An antibody at this site on the Smr domain-containing protein from Bacillota faced mixed chemistry: charged groups that are costly to strip of water lay among aromatic and aliphatic side chains, across both strands and loops.

Target sequence: MKEPFVTIDLHGMRQDEAIKIIDKAIAAADATTYQIRLIHGYNRGTSLRTMIYDWYRYESKIKRIIPGDNPGITILVMRELYGT

Starting antibody Fv: VH: QVQLVQSGAEVKKPGASVKVSCKASGYTSTETVINWMRQAPGQGLEWMGWIYADSGKTTYADKFQGRVTFTLDTSISTAYMELSRLRSDDTAVYYCARVDLTQNGISGEKWGQGTLVTVSS VL: DVVMTQSPLSLPVTLGQPASISCRSSQSLVDSDGADLLHWYLQKPGQSPQLLIYLVSFREWGVPDRFSGSGSGTDFTLKISRVEAEDVGVYYCMQVLDKPFTFGQGTKLEIK

Predicted complex (target, then binder):
């Protein structure tokens, strides 16, 4: 995959369906994948957001999980832009 | 939409210190790193180090270790670089650059306008 | 420190013609995940540097598609397919693998 940003719209999905889609995106990620951006919404609860943090906390391909530029987006940082 | 505004030009004597400010506007809650660079007149760019906005953890290039300090005042969204024991070869434009990982579809990197520091003997 | 060497240092180009800038590092820029940690910046006259290309080949938002980057390991290239007047300035490569992060010397692009 040659896209540095992969965006997934999770609106209206059950958690089990969202996990399947996110898992597929993580499996497809390679050295050129910078972020997987997950759109889940914010004003009607945080169940998808909470699931993302809880379910993917220990995923080895994910460097960090951070909030997006609004509360309805969560970002899986797949690689750092700078060395440590 | 983030803008970085740096403090104005300064003239200093050798041996003095200078403190440059870098204020961010339009800030959103993100994990960010604030880099400091400088550019001597007619010369290339030199990385001085960085500070993590959330923790205040710093890394300094070895060349500046012991002479430079980066600090934050998060209440006013402002980063500072202080360089001490100034020498004439510290004359440069000093830049801050903020990397904001939450900006849609971009790396989120923004640079301040630069601050000329002149060290004259 | 990783030394970054650019060539040419001065690049006069006829408007509408291609341009190519080389950047070589003193050691491999490949990180543990297999990506090359190399960025390109443009400093237009009288302006702050701006990010053009990150991670060798990805254009920052607002950068025209006539700019492209390529390379791996120690050898990297920035290309402009058709130079426009707004492309005038100094181009820098920057390695971001090992601290201190280091820039090339700069390539000054001018319209001749």
């Amino acid at each position: 995959m040659k896209e540095p940003f992969v965006t997934i719209d999770l609106h209206g999905m059950r958690q089990d369906e969202a996990i399947k889609i996110i898992d597929k995106a993580i499996a497809a990620a390679d050295a050129t994948t910078y972020q997987i951006r997950l759109i889940h919404g914010y004003n009607r609860g945080t169940s998808l957001r909470t699931m993302i943090y809880d379910w993917y906390r220990y995923e080895s391909k994910i460097k960090r999980i951070i909030p997006g530029d609004n509360p309805g987006i969560t970002i899986l940082v797949m690689r750092e832009l700078y060395g440590t | 939409q983030v803008q970085l505004v740096q403090s104005g030009a300064e003239v200093k004597k050798p041996g003095a210190s200078v403190k440059v400010s870098c204020k961010a506007s339009g800030y959103t809650s993100t994990e960010t790193v604030i880099n400091w660079m400088r550019q001597a007149p007619g010369q290339g760019l030199e990385w001085m180090g960085w500070i993590y906005a959330d923790s205040g953890k710093t890394t300094y290039a070895d060349k500046f270790q012991g002479r430079v300090t980066f600090t934050l005042d998060t209440s006013i969204s402002t980063a500072y670089m202080e360089l001490s024991r100034l020498r004439s070869d510290d004359t440069a434009v000093y830049y801050c650059a903020r990397v904001d990982l939450t900006q849609n579809g971009i790396s989120g990197e923004k640079w301040g306008q630069g601050t000329l520091v002149t060290v004259s003997s | 420190d990783v030394v970054m060497t650019q060539s040419p240092l001065s690049l006069p180009v006829t408007l509408g013609q291609p341009a190519s800038i080389s950047c070589r590092s003193s050691q491999s820029l490949v990180d543990s995940d297999g990506a090359d940690l190399l960025h390109w910046y443009l400093q237009k006259p009288g302006q702050s540097p701006q990010l053009l290309i990150y991670l060798v080949s990805f254009r920052e938002w607002g950068v025209p598609d006539r700019f492209s980057g390529s390379g791996s390991g120690t050898d990297f290239t920035l290309k402009i397919s058709r130079v426009e007047a707004e492309d005038v300035g100094v181009y820098y490569c920057m390695q971001v693998l090992d601290k201190p992060f280091t820039f090339g010397q700069g390539t000054k692009l001018e319209i001749k």

All structures and effects here came from computational prediction, and none was measured. Each variant was made from, and compared with, the best design so far, called the incumbent. Numbering runs sequentially along each chain.

## Heavy-chain N104D, light-chain F58V

The predicted effect of N104D/F58V on binding was neutral, so the starting design stayed. In CDR-H3, aspartate turned a hydrogen bond with target R37 into a salt bridge. In CDR-L2, the smaller valine kept target P4 but lost T32. A gain and a loss may have cancelled, though neither change was tested alone.

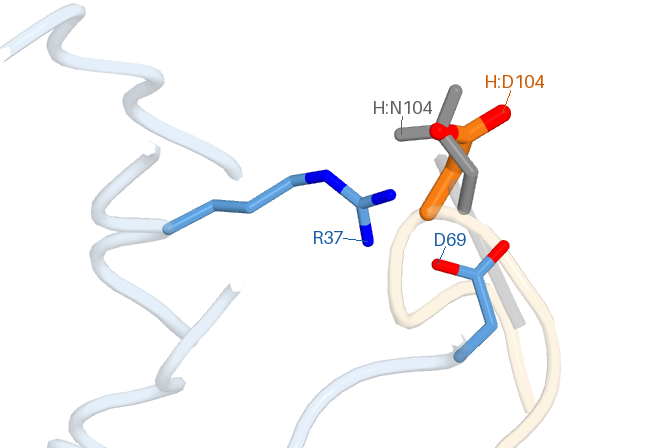
Heavy-chain N104D near target R37 and D69, with the old side chain gray, the new one orange and target residues blue. These views use one predicted model apiece and draw its polar contacts as dashes; the text follows the consensus of the predictions, so the two can differ.

## Heavy-chain I34V, light-chain L37Q

With I34V/L37Q, predicted affinity decreased relative to the incumbent, and the pair was dropped. Heavy-chain I34 in CDR-H1 had made no consistent target contact, while light-chain L37 in CDR-L1 had rested against target Y82. The variant could not be placed reliably, leaving the cause open.

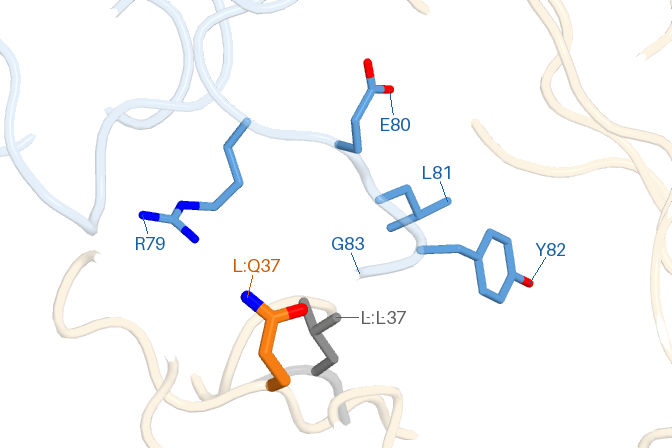
Light-chain L37Q beside target R79 through G83.

## Heavy-chain E31I, light-chain F58M

As a result of E31I/F58M, modelled affinity fell, and neither change was kept. Isoleucine removed the CDR-H1 carboxylate that had paired with target R64, and methionine replaced the ring lying against target P4 and T32. Either loss could have mattered, but no dependable pose emerged.

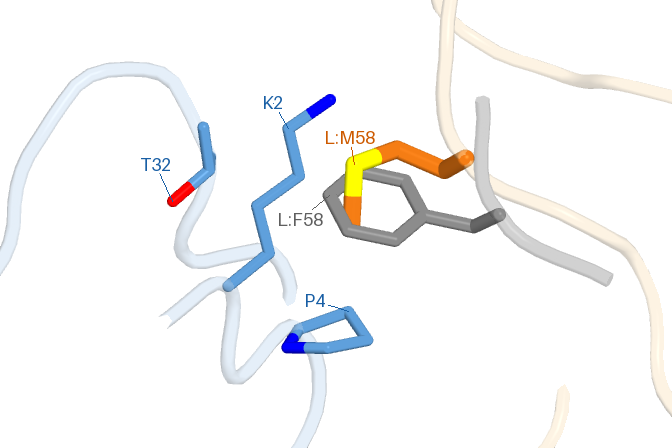
Light-chain F58M with target K2, P4 and T32.

## Heavy-chain E109R

The computed effect of E109R on binding was unfavorable, so glutamate stayed. This CDR-H3 residue had formed a hydrogen bond with target Y82. The variant's pose was uncertain, but a longer side chain of opposite charge plausibly fitted poorly beside that tyrosine.

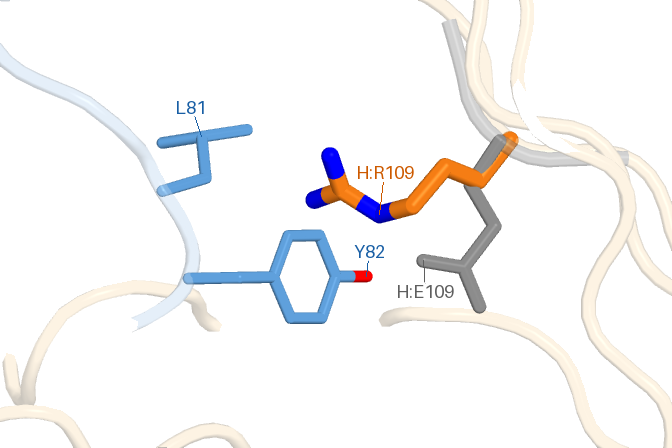
Heavy-chain E109R, laid onto the earlier design's pose, with target L81 and Y82.

## Heavy-chain S29D, light-chain G34R

Variant S29D/G34R fell below the incumbent in predicted affinity and was set aside. Heavy-chain S29 in CDR-H1 had lacked a steady target partner, and light-chain G34 in CDR-L1 had only grazed target A31. With no reliable pose for the variant, these sparse contacts did not explain the loss.

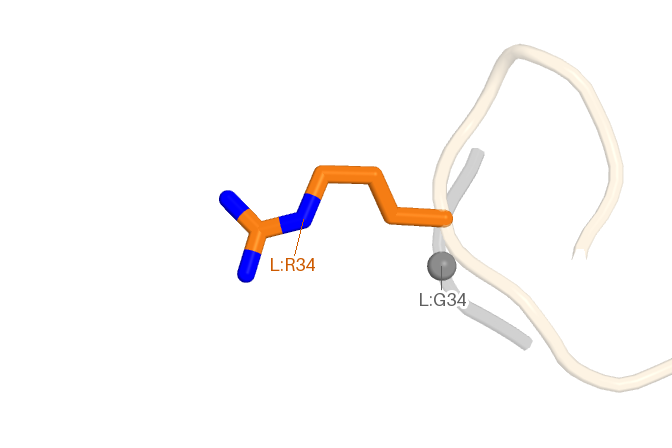
Light-chain G34R, with no target residue near enough to draw.

## Heavy-chain N104T, light-chain D33K

Following N104T/D33K, predicted affinity increased, and this variant became the incumbent. In CDR-H3, threonine hydrogen-bonded to target D69, where asparagine had engaged R37. In CDR-L1, lysine gave up aspartate's salt bridge to target K63 and lay against target A31 and R79, despite bringing like charges together near K63. Packing by its long hydrocarbon stem, the new threonine bond, or both may have outweighed that cost.

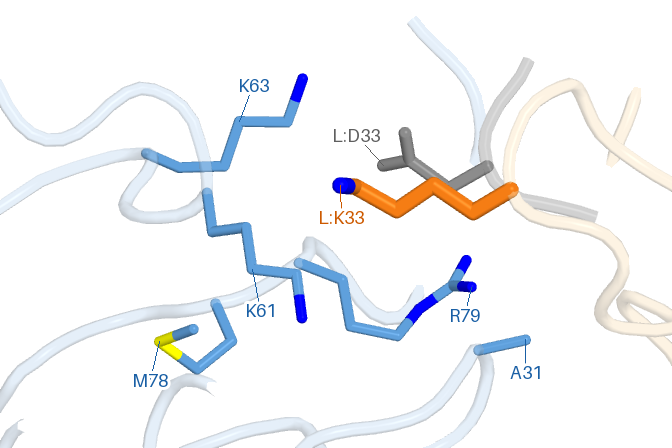
Light-chain D33K among target A31, K61, K63, M78 and R79.

## Heavy-chain T102D, light-chain F101Y

T102D/F101Y had essentially no effect on predicted binding and was not carried forward. In CDR-H3, aspartate replaced threonine's glancing contacts with packing on target I66 and a backbone hydrogen bond to Q35. In CDR-L3, tyrosine preserved the ring contact with target Y82 and added a hydrogen bond to the G83 backbone, while light-chain H39 stopped packing against Y82. The new bonds may only have repaid the cost of desolvating polar groups.

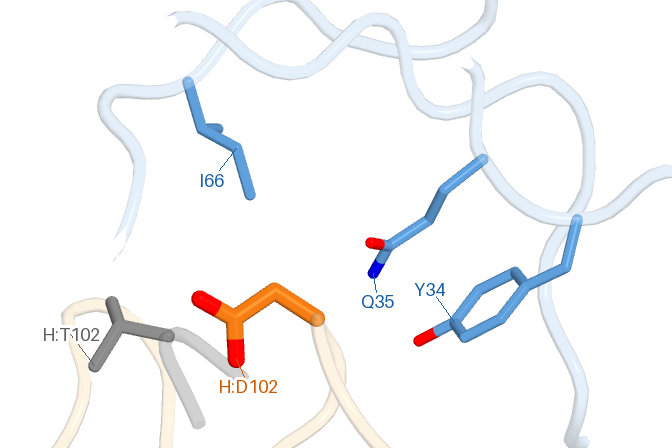
Heavy-chain T102D near target Y34, Q35 and I66, with the old binder laid onto the new pose.

## Light-chain A35W

With A35W, predicted affinity dropped far below the incumbent's, and alanine was retained. Its methyl group in CDR-L1 had sat against target A31. The tryptophan variant gave no trustworthy pose, but a likely reading was that the indole needed more room than this spot offered.

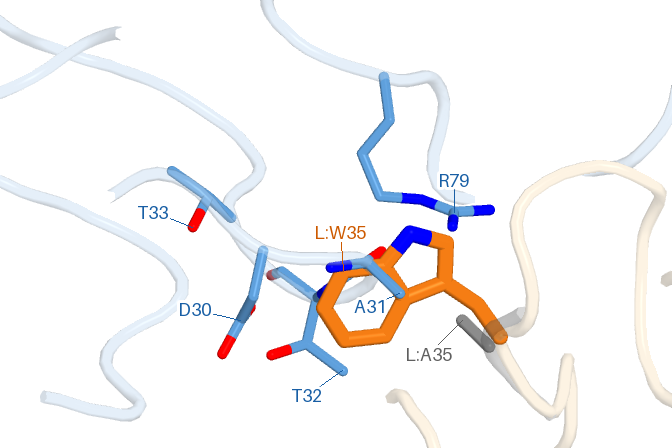
Light-chain A35W, laid onto the earlier design's pose, with target D30 through T33 and R79.

## Heavy-chain G105V, light-chain A35L

As a result of G105V/A35L, computed affinity decreased sharply, and the incumbent stood. Heavy-chain G105 in CDR-H3 had brushed target F5, and light-chain A35 had touched target A31. Leucine may have crowded the alanine's site, or valine may have restricted a loop shape open to glycine. Without a dependable pose or separate variants, the two could not be told apart.

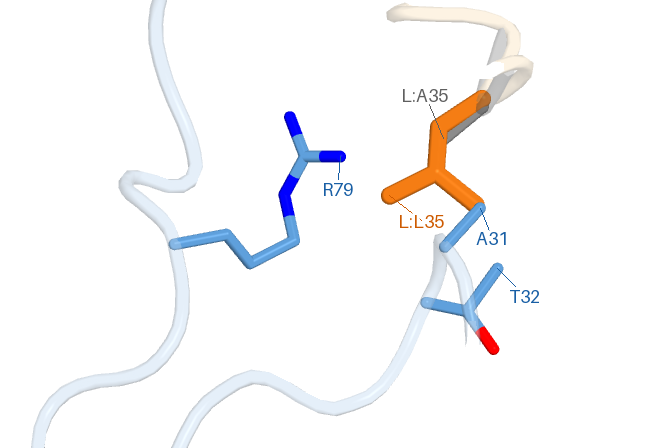
Light-chain A35L, laid onto the earlier design's pose, with target A31, T32 and R79.

## Heavy-chain V33Y

The predicted effect of V33Y on binding was favorable, and it joined the incumbent. Valine in CDR-H1 had made no lasting target contact, whereas tyrosine reached target L81 and Y82. The pose shifted, bringing heavy-chain Y27 against target D69 and adding hydrogen bonds from heavy-chain N35 and Y52 to target Y82 and R64, respectively. Heavy-chain E109 lost its bond to Y82. The gain probably reflected both the ring's longer reach and this resettling.

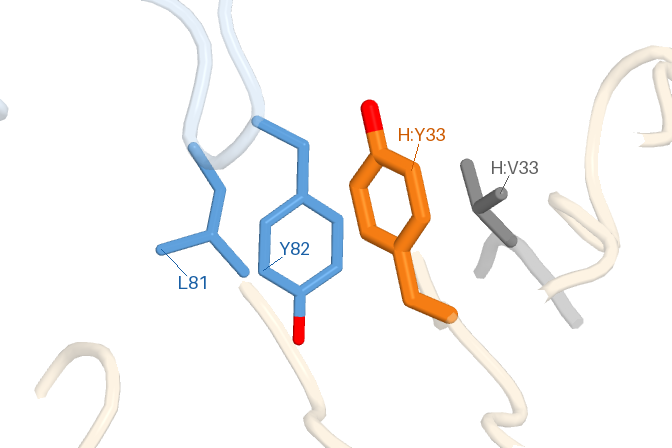
Heavy-chain V33Y with target L81 and Y82.

## Light-chain G34Y/L55V

Variant G34Y/L55V had much lower predicted affinity than the incumbent and was discarded. Glycine had skimmed target T32, but tyrosine found no steady partner. In CDR-L2, leucine had spanned target M1, P4 and Y34, while the shorter valine reached only P4. Light-chain K33 also lost target A31. Thinner nonpolar packing was a plausible cause, although replacing the glycine could also have disturbed CDR-L1.

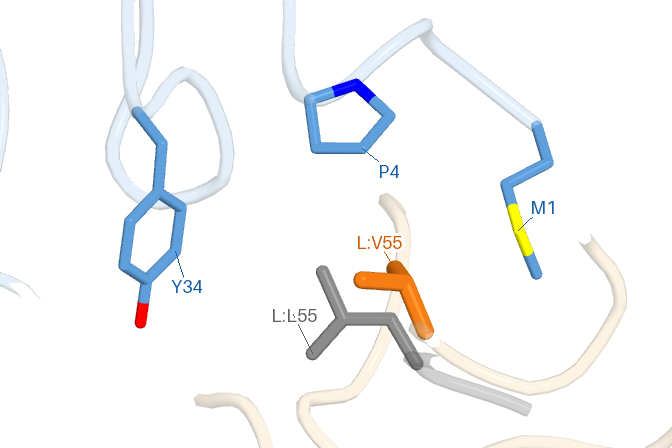
Light-chain L55V with target M1, P4 and Y34.

## Heavy-chain Q103S/I106G

Through Q103S/I106G, modelled affinity rose, and both CDR-H3 changes were kept. Serine retained a backbone hydrogen bond to target R37 but lost glutamine's packing on D69. Glycine gave up isoleucine's contact with target L81 and only grazed F5 and R37. As the pose shifted, heavy-chain E109 regained target Y82 and light-chain H39 bonded to the L81 backbone, while heavy-chain Y33 left both target residues. Smaller side chains may have let the loop settle more comfortably, but the contacts alone did not explain the gain.

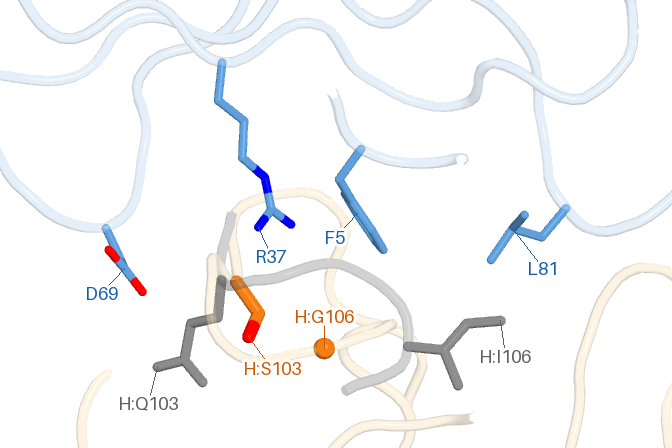
Heavy-chain Q103S/I106G with target F5, R37, D69 and L81.

## Light-chain V96G

The computed effect of V96G on binding was negligible, and valine stayed. Glycine in CDR-L3 lost the packing against target Y82 but kept the main-chain hydrogen bond with G83, which needs no side chain. Light-chain L37 picked up contact with Y82, perhaps compensating.

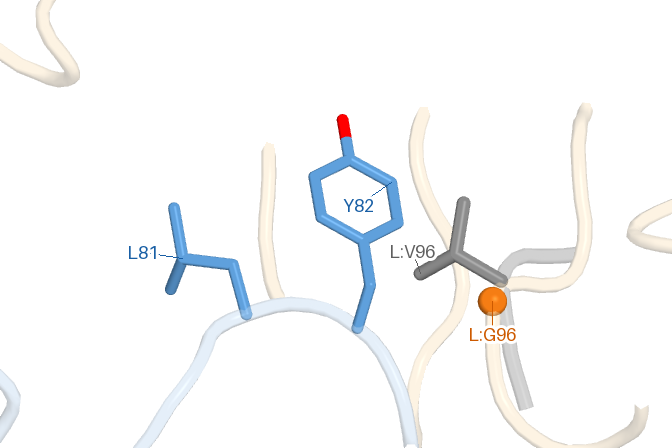
Light-chain V96G with target L81 and Y82.

## Light-chain V96F

With V96F, predicted affinity roughly matched the incumbent's, so valine again stayed. Phenylalanine kept contact with target Y82 but lost the G83 bond. Heavy-chain Y33 and N35 re-engaged Y82 as heavy-chain E109 let go. Together with the glycine result, this suggested that side-chain size mattered little here.

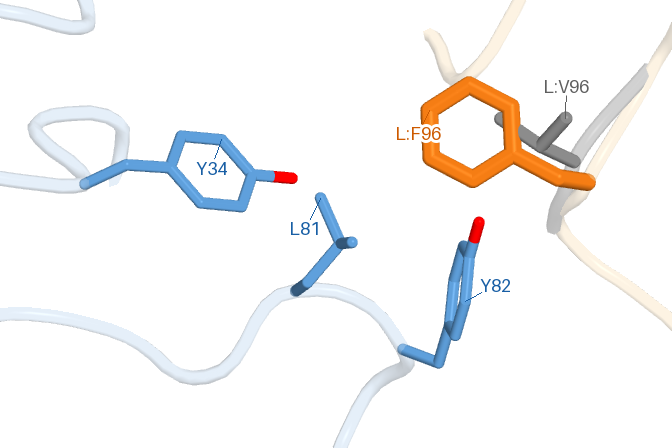
Light-chain V96F near target Y34, L81 and Y82, with the old binder laid onto the new pose.

## Heavy-chain S107H, light-chain L37Q

As a result of S107H/L37Q, predicted affinity increased, and the pair was adopted. Histidine in CDR-H3, like serine before it, only brushed target F5 and L81. Glutamine exchanged leucine's by now marginal contacts for a hydrogen bond to target Y34. The pose moved, returning heavy-chain Y33 to target L81 and Y82 and breaking heavy-chain E109's bond. L37Q had earlier belonged to an unfavorable pair, so its value may have depended on the surrounding interface, or the partner changes may have decided both results.

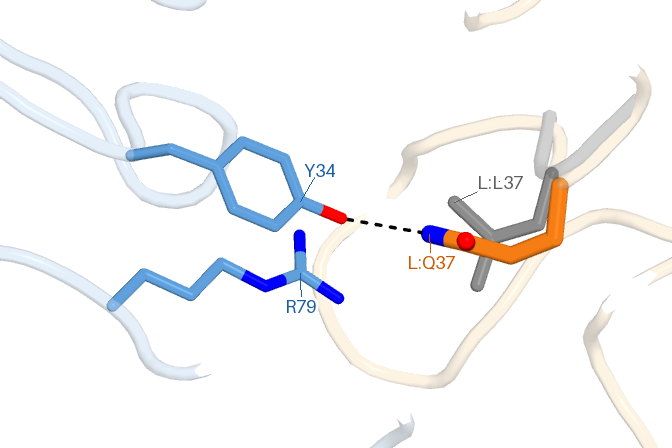
Light-chain L37Q near target Y34 and R79, with the old binder laid onto the new pose.

## The resulting design

The best design carried heavy-chain V33Y/Q103S/N104T/I106G/S107H and light-chain D33K/L37Q. Its predicted binding was far better than that of the starting design, with moderate confidence in the modelled interface.

Final sequence: VH: QVQLVQSGAEVKKPGASVKVSCKASGYTSTETYINWMRQAPGQGLEWMGWIYADSGKTTYADKFQGRVTFTLDTSISTAYMELSRLRSDDTAVYYCARVDLTSTGGHGEKWGQGTLVTVSS VL: DVVMTQSPLSLPVTLGQPASISCRSSQSLVDSKGADQLHWYLQKPGQSPQLLIYLVSFREWGVPDRFSGSGSGTDFTLKISRVEAEDVGVYYCMQVLDKPFTFGQGTKLEIK

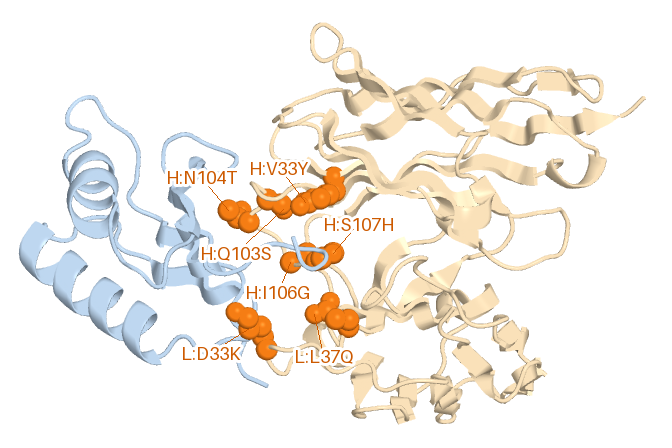
The whole final complex, with the target pale blue, the binder pale orange and side chains that differ from the start as orange spheres.

## What the predictions favored

The predictions favored aromatic and aliphatic side chains around target L81 and Y82, supplied by heavy-chain Y33, W50 and L101 and light-chain F101. Of these, only Y33 was isolated as a gain. Light-chain Y54, L55 and F58 covered the target's N-terminal stretch around P4 with similarly large, mostly nonpolar groups.

Among polar contacts, the favored design kept acids at heavy-chain E31 and light-chain D31, facing target R64 and R79, and placed an amide at light-chain Q37 beside target Y34. Small residues at heavy-chain positions 103, 104 and 106 met target R37 through backbone hydrogen bonds.

The predictions argued against bulk at light-chain A35 and arginine at heavy-chain position 109. Less certainly, because the changes came in pairs, they disfavored large replacements for light-chain G34, valine at heavy-chain position 105, shortening light-chain L55 and removing the charge of heavy-chain E31. Light-chain position 96 tolerated both small and large side chains without a predicted benefit.